# Substitutions in a minibinder against a DUF2384 domain-containing protein

The target is a DUF2384 domain-containing protein from Spirosomataceae.

Target sequence: MQKSHSLSEVHAKGIEVFENQEDFEVWLHAKIPALLNQKPLDLVDSEMGRKQVLNILNAILHGIHT

Starting binder sequence: MSVEELVELISKKFKGIFTLKFSFEDGKYVLAIKDKKNGIEMKFRVKDPEVIRKALLEFYENSEPDVGGGIAYWYLVYLMKKYIRIAKAQ

Folding the sequences together gives this model.
């Protein structure tokens, strides 16, 4: 079974969006309204949380559209 | 549209979410984007203001300030990084 929603996938997507670890860390510690004002860092320890974080990172890459 | 026009339109449309400042400093054009929620500021310095204009135009065409979860600030940050990268590749 192919792994999806792994921590490695989250980090790879984060670098794709922010280009470097430093800017990705800023985002990981920010309170995000779409995550009920939680920090992405606090969600990445569960599969469901990683899915939510990846969904937000993909939305950032593609803008607010369907 | 010019950079100045886009800054005005976006600042008005996204009032309360983030602020924009466009300036010329030390021979470069600077766009500063400050998130009001977390107080985070990102500054982008470019030689060619067309980089800023393209990012702001794409942002304006593809974003809304409503309850869609507050990604607008991060989307604009991403677009600035994208167009800077594109400009460097040319």
């Amino acid at each position: 079974m192919q792994k999806s929603h792994s921590l490695s996938e989250v980090h790879a997507k984060g670098i794709e969006v922010f280009e470097n670890q430093e800017d990705f860390e800023v985002w990981l510690h920010a309170k995000i309204p779409a995550l009920l004002n939680q920090k992405p860092l606090d969600l990445v320890d569960s599969e469901m949380g990683r899915k939510q974080v990846l969904n937000i990172l993909n939305a950032i890459l593609h803008g607010i559209h369907t | 549209m010019s950079v100045e026009e886009l800054v005005e339109l976006i600042s008005k449309k996204f009032k309360g979410i983030f602020t924009l400042k466009f300036s010329f400093e030390d021979g470069k054009y600077v766009l500063a984007i400050k998130d009001k929620k977390n107080g985070i500021e990102m500054k982008f310095r470019v030689k060619d203001p067309e980089v800023i204009r393209k990012a702001l135009l794409e942002f304006y065409e593809n974003s809304e300030p409503d309850v869609g979860g507050g990604i607008a600030y991060w989307y604009l940050v991403y677009l600035m990084k994208k167009y800077i990268r594109i400009a460097k590749a040319q």

All structures and outcomes here are computed predictions, not measurements.

## Variant 1: p.Trp74Met

The binder substitution p.Trp74Met ranks far lower than the starting design, which remains the reference, meaning the best design so far.

Trp74, in binder helix 3, lies against target Phe18, Val26, Trp27, Ala30, Ile32 and Ile60. With methionine, the binder cannot be placed reliably on the target. Methionine is also hydrophobic, but its thin, flexible chain probably cannot cover this patch as a broad indole ring does.

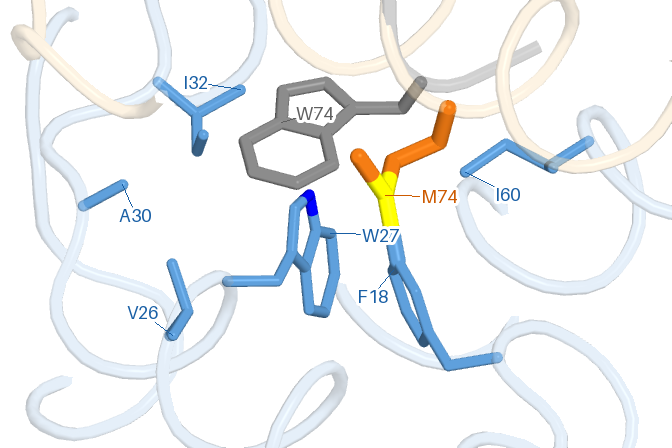
Binder p.Trp74Met, with the old side chain in gray, the new one in orange, and target Phe18, Val26, Trp27, Ala30, Ile32 and Ile60 in blue. These views use one predicted model apiece and draw its polar contacts as dashes; some don't hold up in repeat predictions, and the text doesn't count them.

## Variant 2: p.Lys37Leu + p.Gly69Lys

Together, p.Lys37Leu + p.Gly69Lys score above the starting design, and this variant becomes the reference.

In a binder loop, Lys37 hydrogen-bonds to target Asn37, whereas Leu37 rests on target Lys31 and Pro33, whose hydrocarbon portions plausibly suit leucine. In helix 3, the new Lys69 only grazes target Pro33, and the backbone hydrogen bond with target Ala34 passes from binder residue 69 to Gly70. Binder Asn38 and Ile71 also gain packing against target Lys31 and Ile56, respectively. Neither substitution can be credited alone.

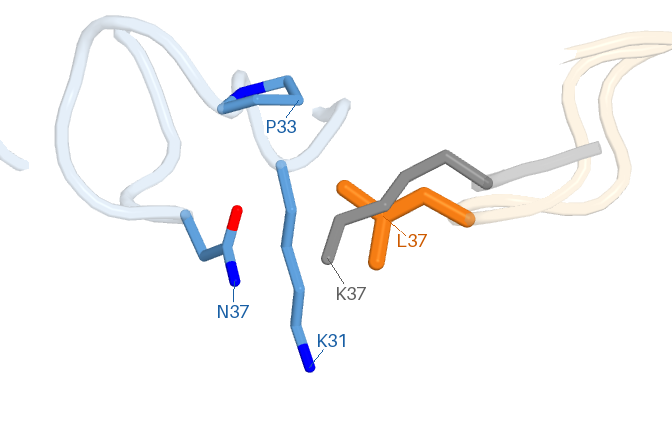
Binder p.Lys37Leu beside target Lys31, Pro33 and Asn37.

## Variant 3: p.Asn38Lys + p.Lys81Tyr

The pair p.Asn38Lys + p.Lys81Tyr scores far below the reference and is dropped.

Binder loop residue Asn38 hydrogen-bonds to the backbone of target Lys31. Lys81, in binder helix 3, bonds to the backbone of target Phe18 and forms a salt bridge with target Asp23. The variant yields no dependable complex. Tyrosine lacks the charge for that bridge, and lysine is longer than asparagine, so either change could be responsible.

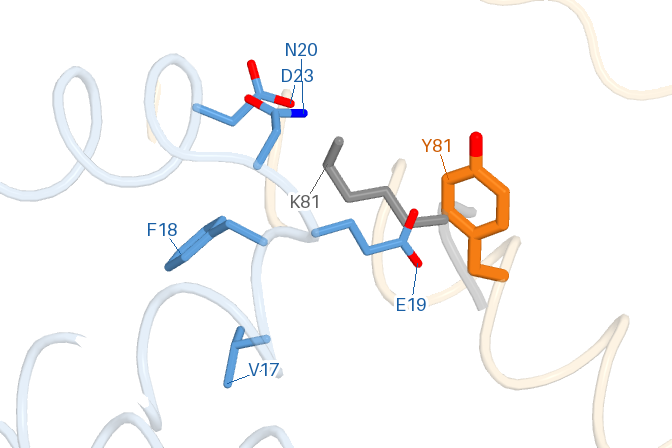
Binder p.Lys81Tyr with target Phe18, Glu19 and Asp23.

## Variant 4: p.Gly68Ile

With p.Gly68Ile, the design ranks higher and becomes the reference, retaining Leu37 and Lys69.

Gly68, in binder helix 3, has no consistent target contact. Isoleucine reaches target Ile64, although binder Ile71 loses its contact with target Ile56. The likely benefit is that two branched, nonpolar side chains shield each other from water. Replacing a flexible glycine may also steady the helix.

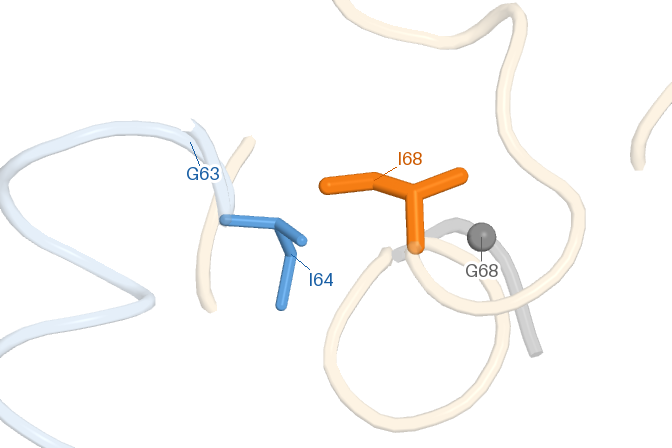
Binder p.Gly68Ile near target Gly63 and Ile64.

## Variant 5: p.Gly70Ser + p.Trp74Tyr

Combining p.Gly70Ser + p.Trp74Tyr gives a far lower rank, so neither is kept.

In the reference's helix 3, Gly70 shares a backbone hydrogen bond with target Ala34, while Trp74 covers target Phe18, Val26, Trp27, Ala30 and Ile32. The variant's position on the target is uncertain. Tyrosine's smaller ring may underfill the patch, or serine may crowd the close approach between backbones.

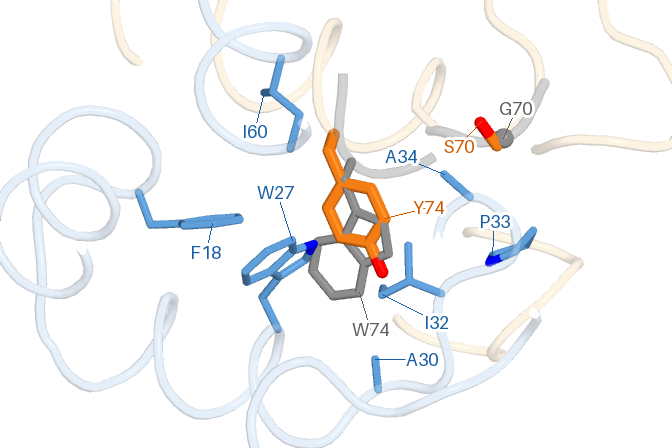
Binder p.Gly70Ser + p.Trp74Tyr with target Phe18, Trp27, Ile32 and Ala34.

## Variant 6: p.Arg85Lys

The p.Arg85Lys variant ranks about level with the reference, which stays in place.

Arg85, in binder helix 3, forms a salt bridge with target Glu19. The shorter lysine hardly reaches that glutamate, and binder Lys81 also stops packing against it. This particular bridge therefore seems to add little, at least while the position remains positively charged.

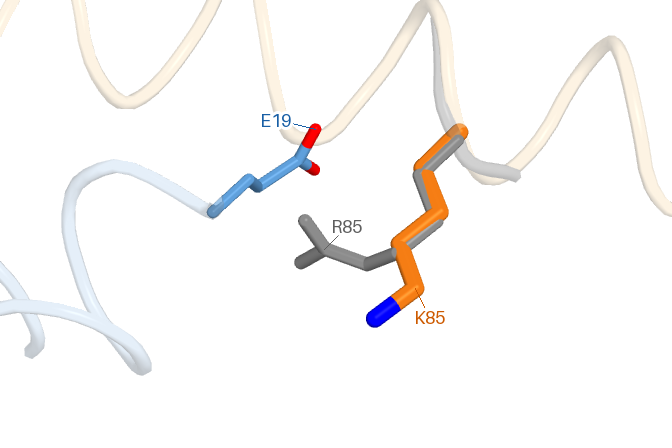
Binder p.Arg85Lys opposite target Glu19.

## Variant 7: p.Trp74Gln + p.Arg85His

A design carrying p.Trp74Gln + p.Arg85His scores far below the reference and is set aside.

These helix 3 changes remove the indole from the patch around target Phe18 and Trp27, and the arginine that pairs with target Glu19. No trustworthy arrangement emerges. A polar amide is a poor match for a nonpolar patch, and variant 1 makes position 74 the stronger suspect, though histidine may contribute.

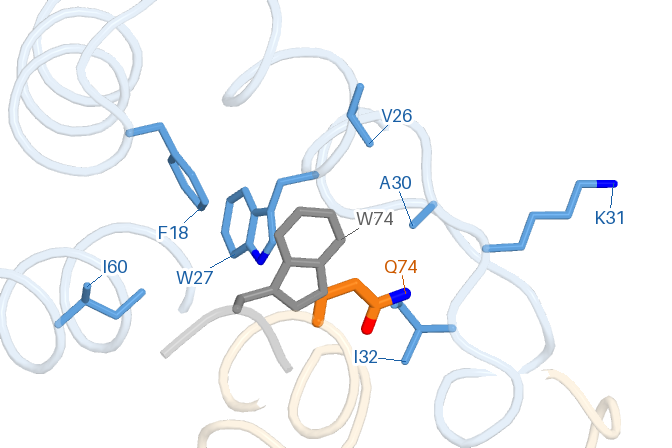
Binder p.Trp74Gln among target Phe18, Val26, Trp27 and Ile32.

## Variant 8: p.Ile68Ala + p.Ile71Phe

The combination p.Ile68Ala + p.Ile71Phe ranks lower, and the reference keeps both helix 3 isoleucines.

Alanine at binder position 68 retains only a trace of the contact with target Ile64. Binder Phe71 keeps the isoleucine's partners, target Ala59, Ile60 and Ile64, and adds Ile56. The loss at position 68 fits the lesson of variant 4, but the bulky ring at 71 could carry its own cost.

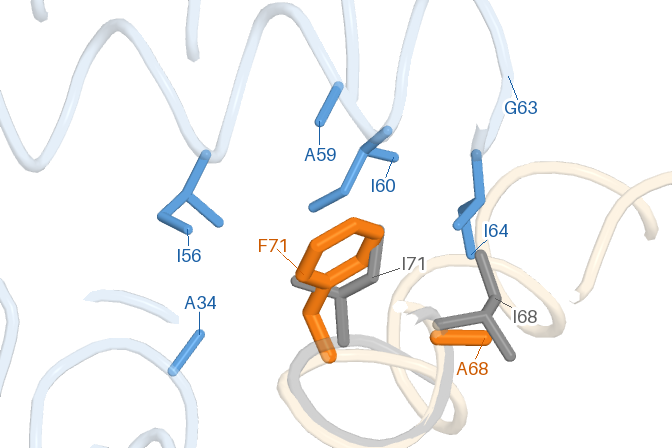
Binder p.Ile68Ala + p.Ile71Phe with target Ile56, Ala59, Ile60 and Ile64.

## Variant 9: p.Tyr78Lys

Introducing p.Tyr78Lys leaves the ranking essentially unchanged, and the reference stands.

Tyr78, in binder helix 3, contacts target Val17, Ile60 and Leu61. Lysine loses Val17, keeps the other two and hydrogen-bonds to the Leu61 backbone. Meanwhile, binder Lys81 loses its packing against target Glu19. Lysine's hydrocarbon stem probably replaces part of the ring's surface, with the new bond perhaps making up the difference.

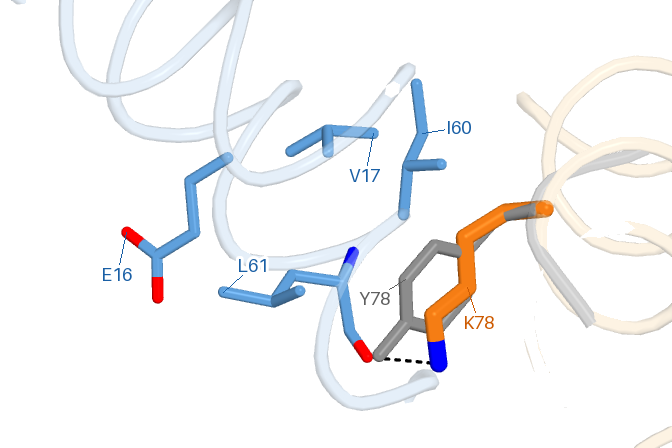
Binder p.Tyr78Lys beside target Glu16, Val17, Ile60 and Leu61.

## Variant 10: p.Trp74Gln + p.Tyr78Leu

With p.Trp74Gln + p.Tyr78Leu, the binder scores far below the reference, and both substitutions are discarded.

Helix 3 loses two aromatic rings, one facing the patch around target Phe18 and the other facing target Val17, Ile60 and Leu61. The modelled complex is too uncertain to supply new contacts. Since position 78 tolerates lysine, the missing tryptophan is the likelier cause, although leucine's effect is not isolated.

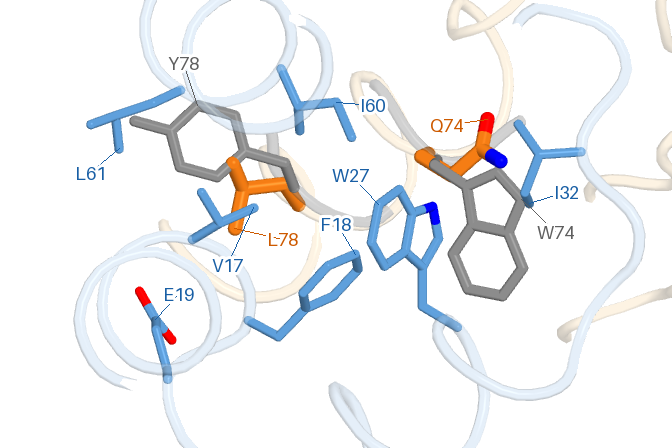
Binder p.Trp74Gln + p.Tyr78Leu with target Val17, Phe18, Trp27, Ile60 and Leu61.

## Variant 11: p.Lys69Pro

The substitution p.Lys69Pro ranks lower than the reference and is not adopted.

Where binder Lys69 only brushes target Pro33, proline settles against it and takes over from binder Gly70 the backbone bond with target Ala34. Binder Met42 gains packing against target Val26, but binder Ile71 and Tyr75 lose target Ile64 and Ile60, respectively. Proline's constrained backbone may shift helix 3, improving one local contact at the expense of others.

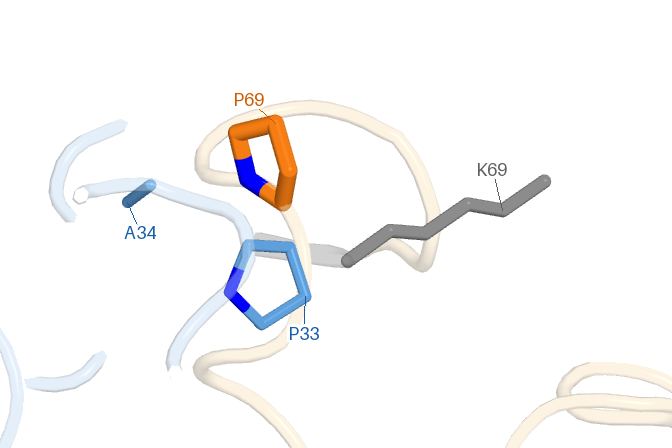
Binder p.Lys69Pro next to target Pro33 and Ala34.

## Variant 12: p.Asn62Ser + p.Ile71Phe

The reference stays, as p.Asn62Ser + p.Ile71Phe scores below it.

In binder helix 2, Asn62 leans on target His65, whereas serine makes a backbone hydrogen bond to it. Binder Phe71 keeps target Ala59 and Ile60 and gains Ile56, but loses Ile64. Both this variant and variant 8 suggest that isoleucine fits position 71 better, although each includes a second change.

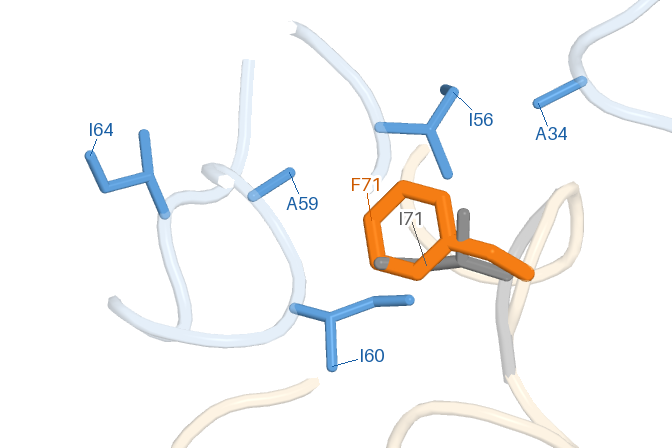
Binder p.Ile71Phe among target Ala34, Ile56, Ala59, Ile60 and Ile64.

## Variant 13: p.Gly16Asp + p.Tyr75Arg

The pair p.Gly16Asp + p.Tyr75Arg ranks roughly even with the reference and is not carried forward.

Binder loop position 16 makes no lasting target contact with either residue. In helix 3, Tyr75 lies against target Ile60 and Gly63. Arginine keeps the Ile60 contact and hydrogen-bonds to the backbones of target Ile60 and Leu61. Carbonyls near a helix end are often free to accept such bonds, which may compensate for the lost ring.

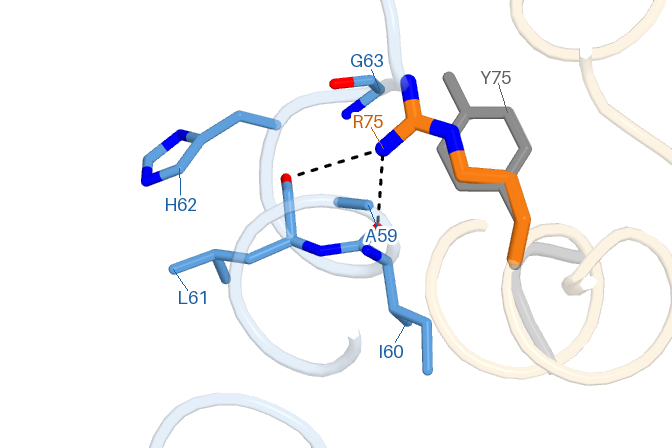
Binder p.Tyr75Arg with target Ile60, Leu61 and Gly63.

## Variant 14: p.Met42Glu + p.Val67Leu

A lower rank follows p.Met42Glu + p.Val67Leu, leaving the reference unchanged.

Met42, on binder strand 3, lightly touches target Asp23 and Val26. Glutamate puts a negative charge near that aspartate. In helix 3, Leu67 exchanges valine's packing against target Ile64 for glancing contacts with target Ala34, Ile56 and Ala59.

The effects spread: binder Ile40, Ile71 and Lys81 lose packing against target Val26, Ile64 and Phe18, respectively, while binder Pro65 gains target Ile64 and binder Ile71 gains target Ile56. Charge repulsion and disturbed packing are both plausible causes.

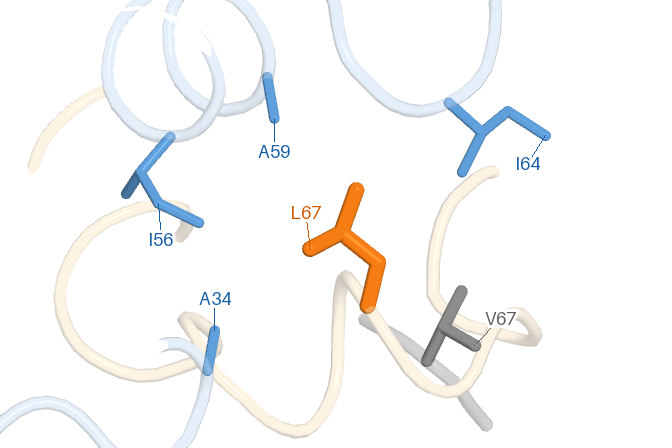
Binder p.Val67Leu near target Ala34, Ile56, Ala59 and Ile64.

## Variant 15: p.Asn38Lys + p.Trp74Ile

The p.Asn38Lys + p.Trp74Ile variant scores far below the reference and is dropped.

The binder gives up the asparagine that bonds to target Lys31's backbone and the indole beside target Phe18 and Trp27, and no longer docks convincingly. Compact isoleucine probably cannot span the tryptophan's patch. As in variant 3, the effect of Lys38 cannot be separated from its companion's.

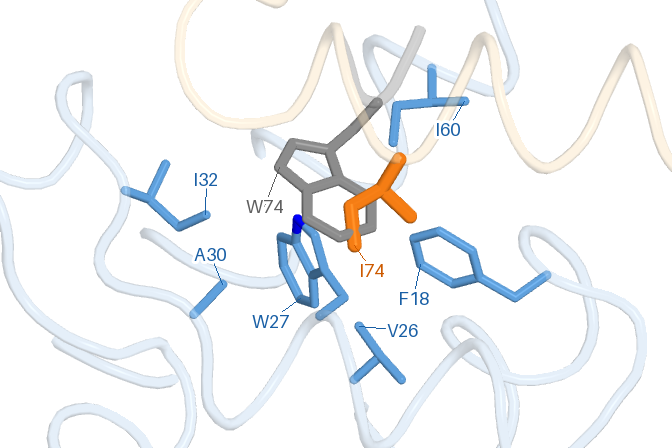
Binder p.Trp74Ile among target Phe18, Val26, Trp27 and Ile32.

## Variant 16: p.Tyr78Phe

On its own, p.Tyr78Phe scores on a par with the reference, which retains tyrosine.

Phenylalanine preserves this helix 3 position's contacts with target Val17, Ile60 and Leu61. The hydroxyl thus appears dispensable. Taken with the lysine result, this suggests that nonpolar surface against target Ile60 and Leu61 matters more than the exact side chain.

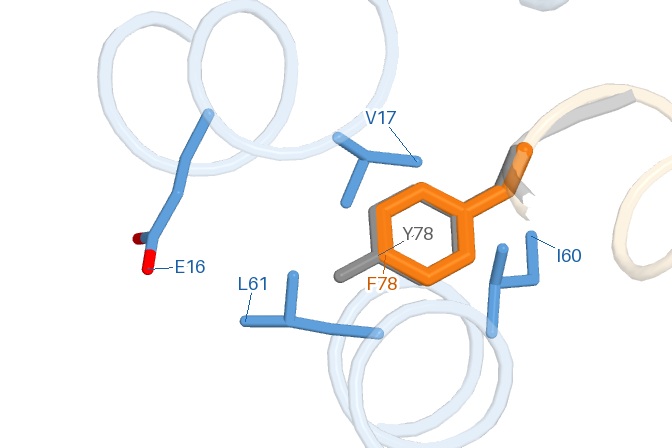
Binder p.Tyr78Phe beside target Glu16, Val17, Ile60 and Leu61.

## Variant 17: p.Ile40Arg

With p.Ile40Arg, the design ranks far lower than the reference, so isoleucine stays.

Both side chains reach target Val26 from binder strand 3. Elsewhere, binder Lys81 loses its hydrogen bond to the backbone of target Phe18, and binder Ile71 gains target Ile56. These modest changes do not explain so large a drop. One possibility is the cost of partly burying a charge beside a nonpolar surface.

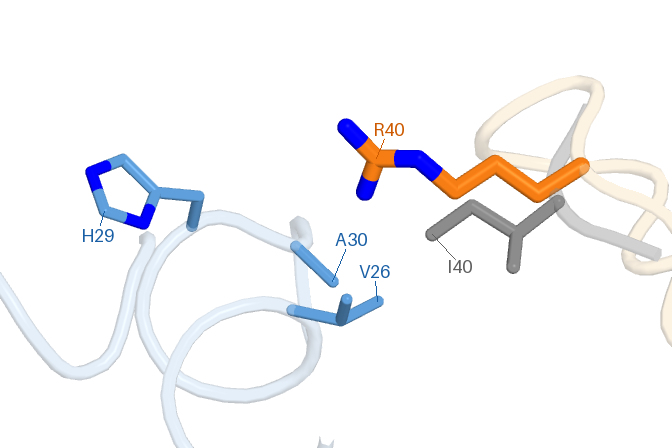
Binder p.Ile40Arg with target Val26, His29 and Ala30.

## The resulting design

The overall best is variant 4, which carries p.Lys37Leu + p.Gly68Ile + p.Gly69Lys. It ranks far higher than the starting design, and its interface is predicted with confidence.

Final binder sequence: MSVEELVELISKKFKGIFTLKFSFEDGKYVLAIKDKLNGIEMKFRVKDPEVIRKALLEFYENSEPDVIKGIAYWYLVYLMKKYIRIAKAQ

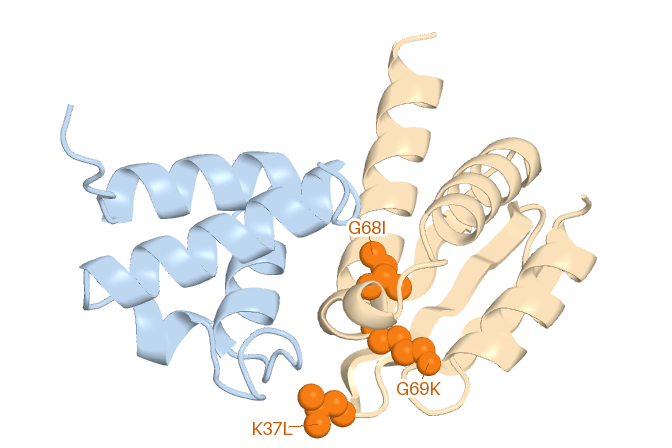
The whole final complex, with the target in pale blue, the binder in pale orange and the side chains that differ from the start as orange spheres.

## What this target wants from a binder

The predictions favor a largely hydrophobic face on binder helix 3, centered on Trp74 against target Phe18, Val26, Trp27, Ala30 and Ile32. Every variant lacking this tryptophan ranks far lower, although only methionine is tested alone. They also favor branched aliphatic residues around target Ile64: the evidence is direct for binder Ile68, and comes from paired substitutions for Val67 and Ile71.

Around this core, the preferred binder has nonpolar Ile40 against target Val26, and Leu37, introduced together with Lys69, against target Lys31 and Pro33. Binder Asn38, Gly70 and Lys81 supply hydrogen bonds to the target backbone, and Lys81 also pairs with target Asp23. These three seem worth keeping, though their individual contributions are unresolved.

Other binder positions allow more freedom. Position 78 accepts phenylalanine or lysine, 85 accepts lysine, and 75 accepts arginine, at least alongside Asp16, all with little change in predicted binding.

The predictions argue against replacing binder Trp74, placing arginine at 40 or placing proline at 69. Less directly, they discourage phenylalanine at 71, alanine at 68, leucine at 67 and an acidic side chain near target Asp23.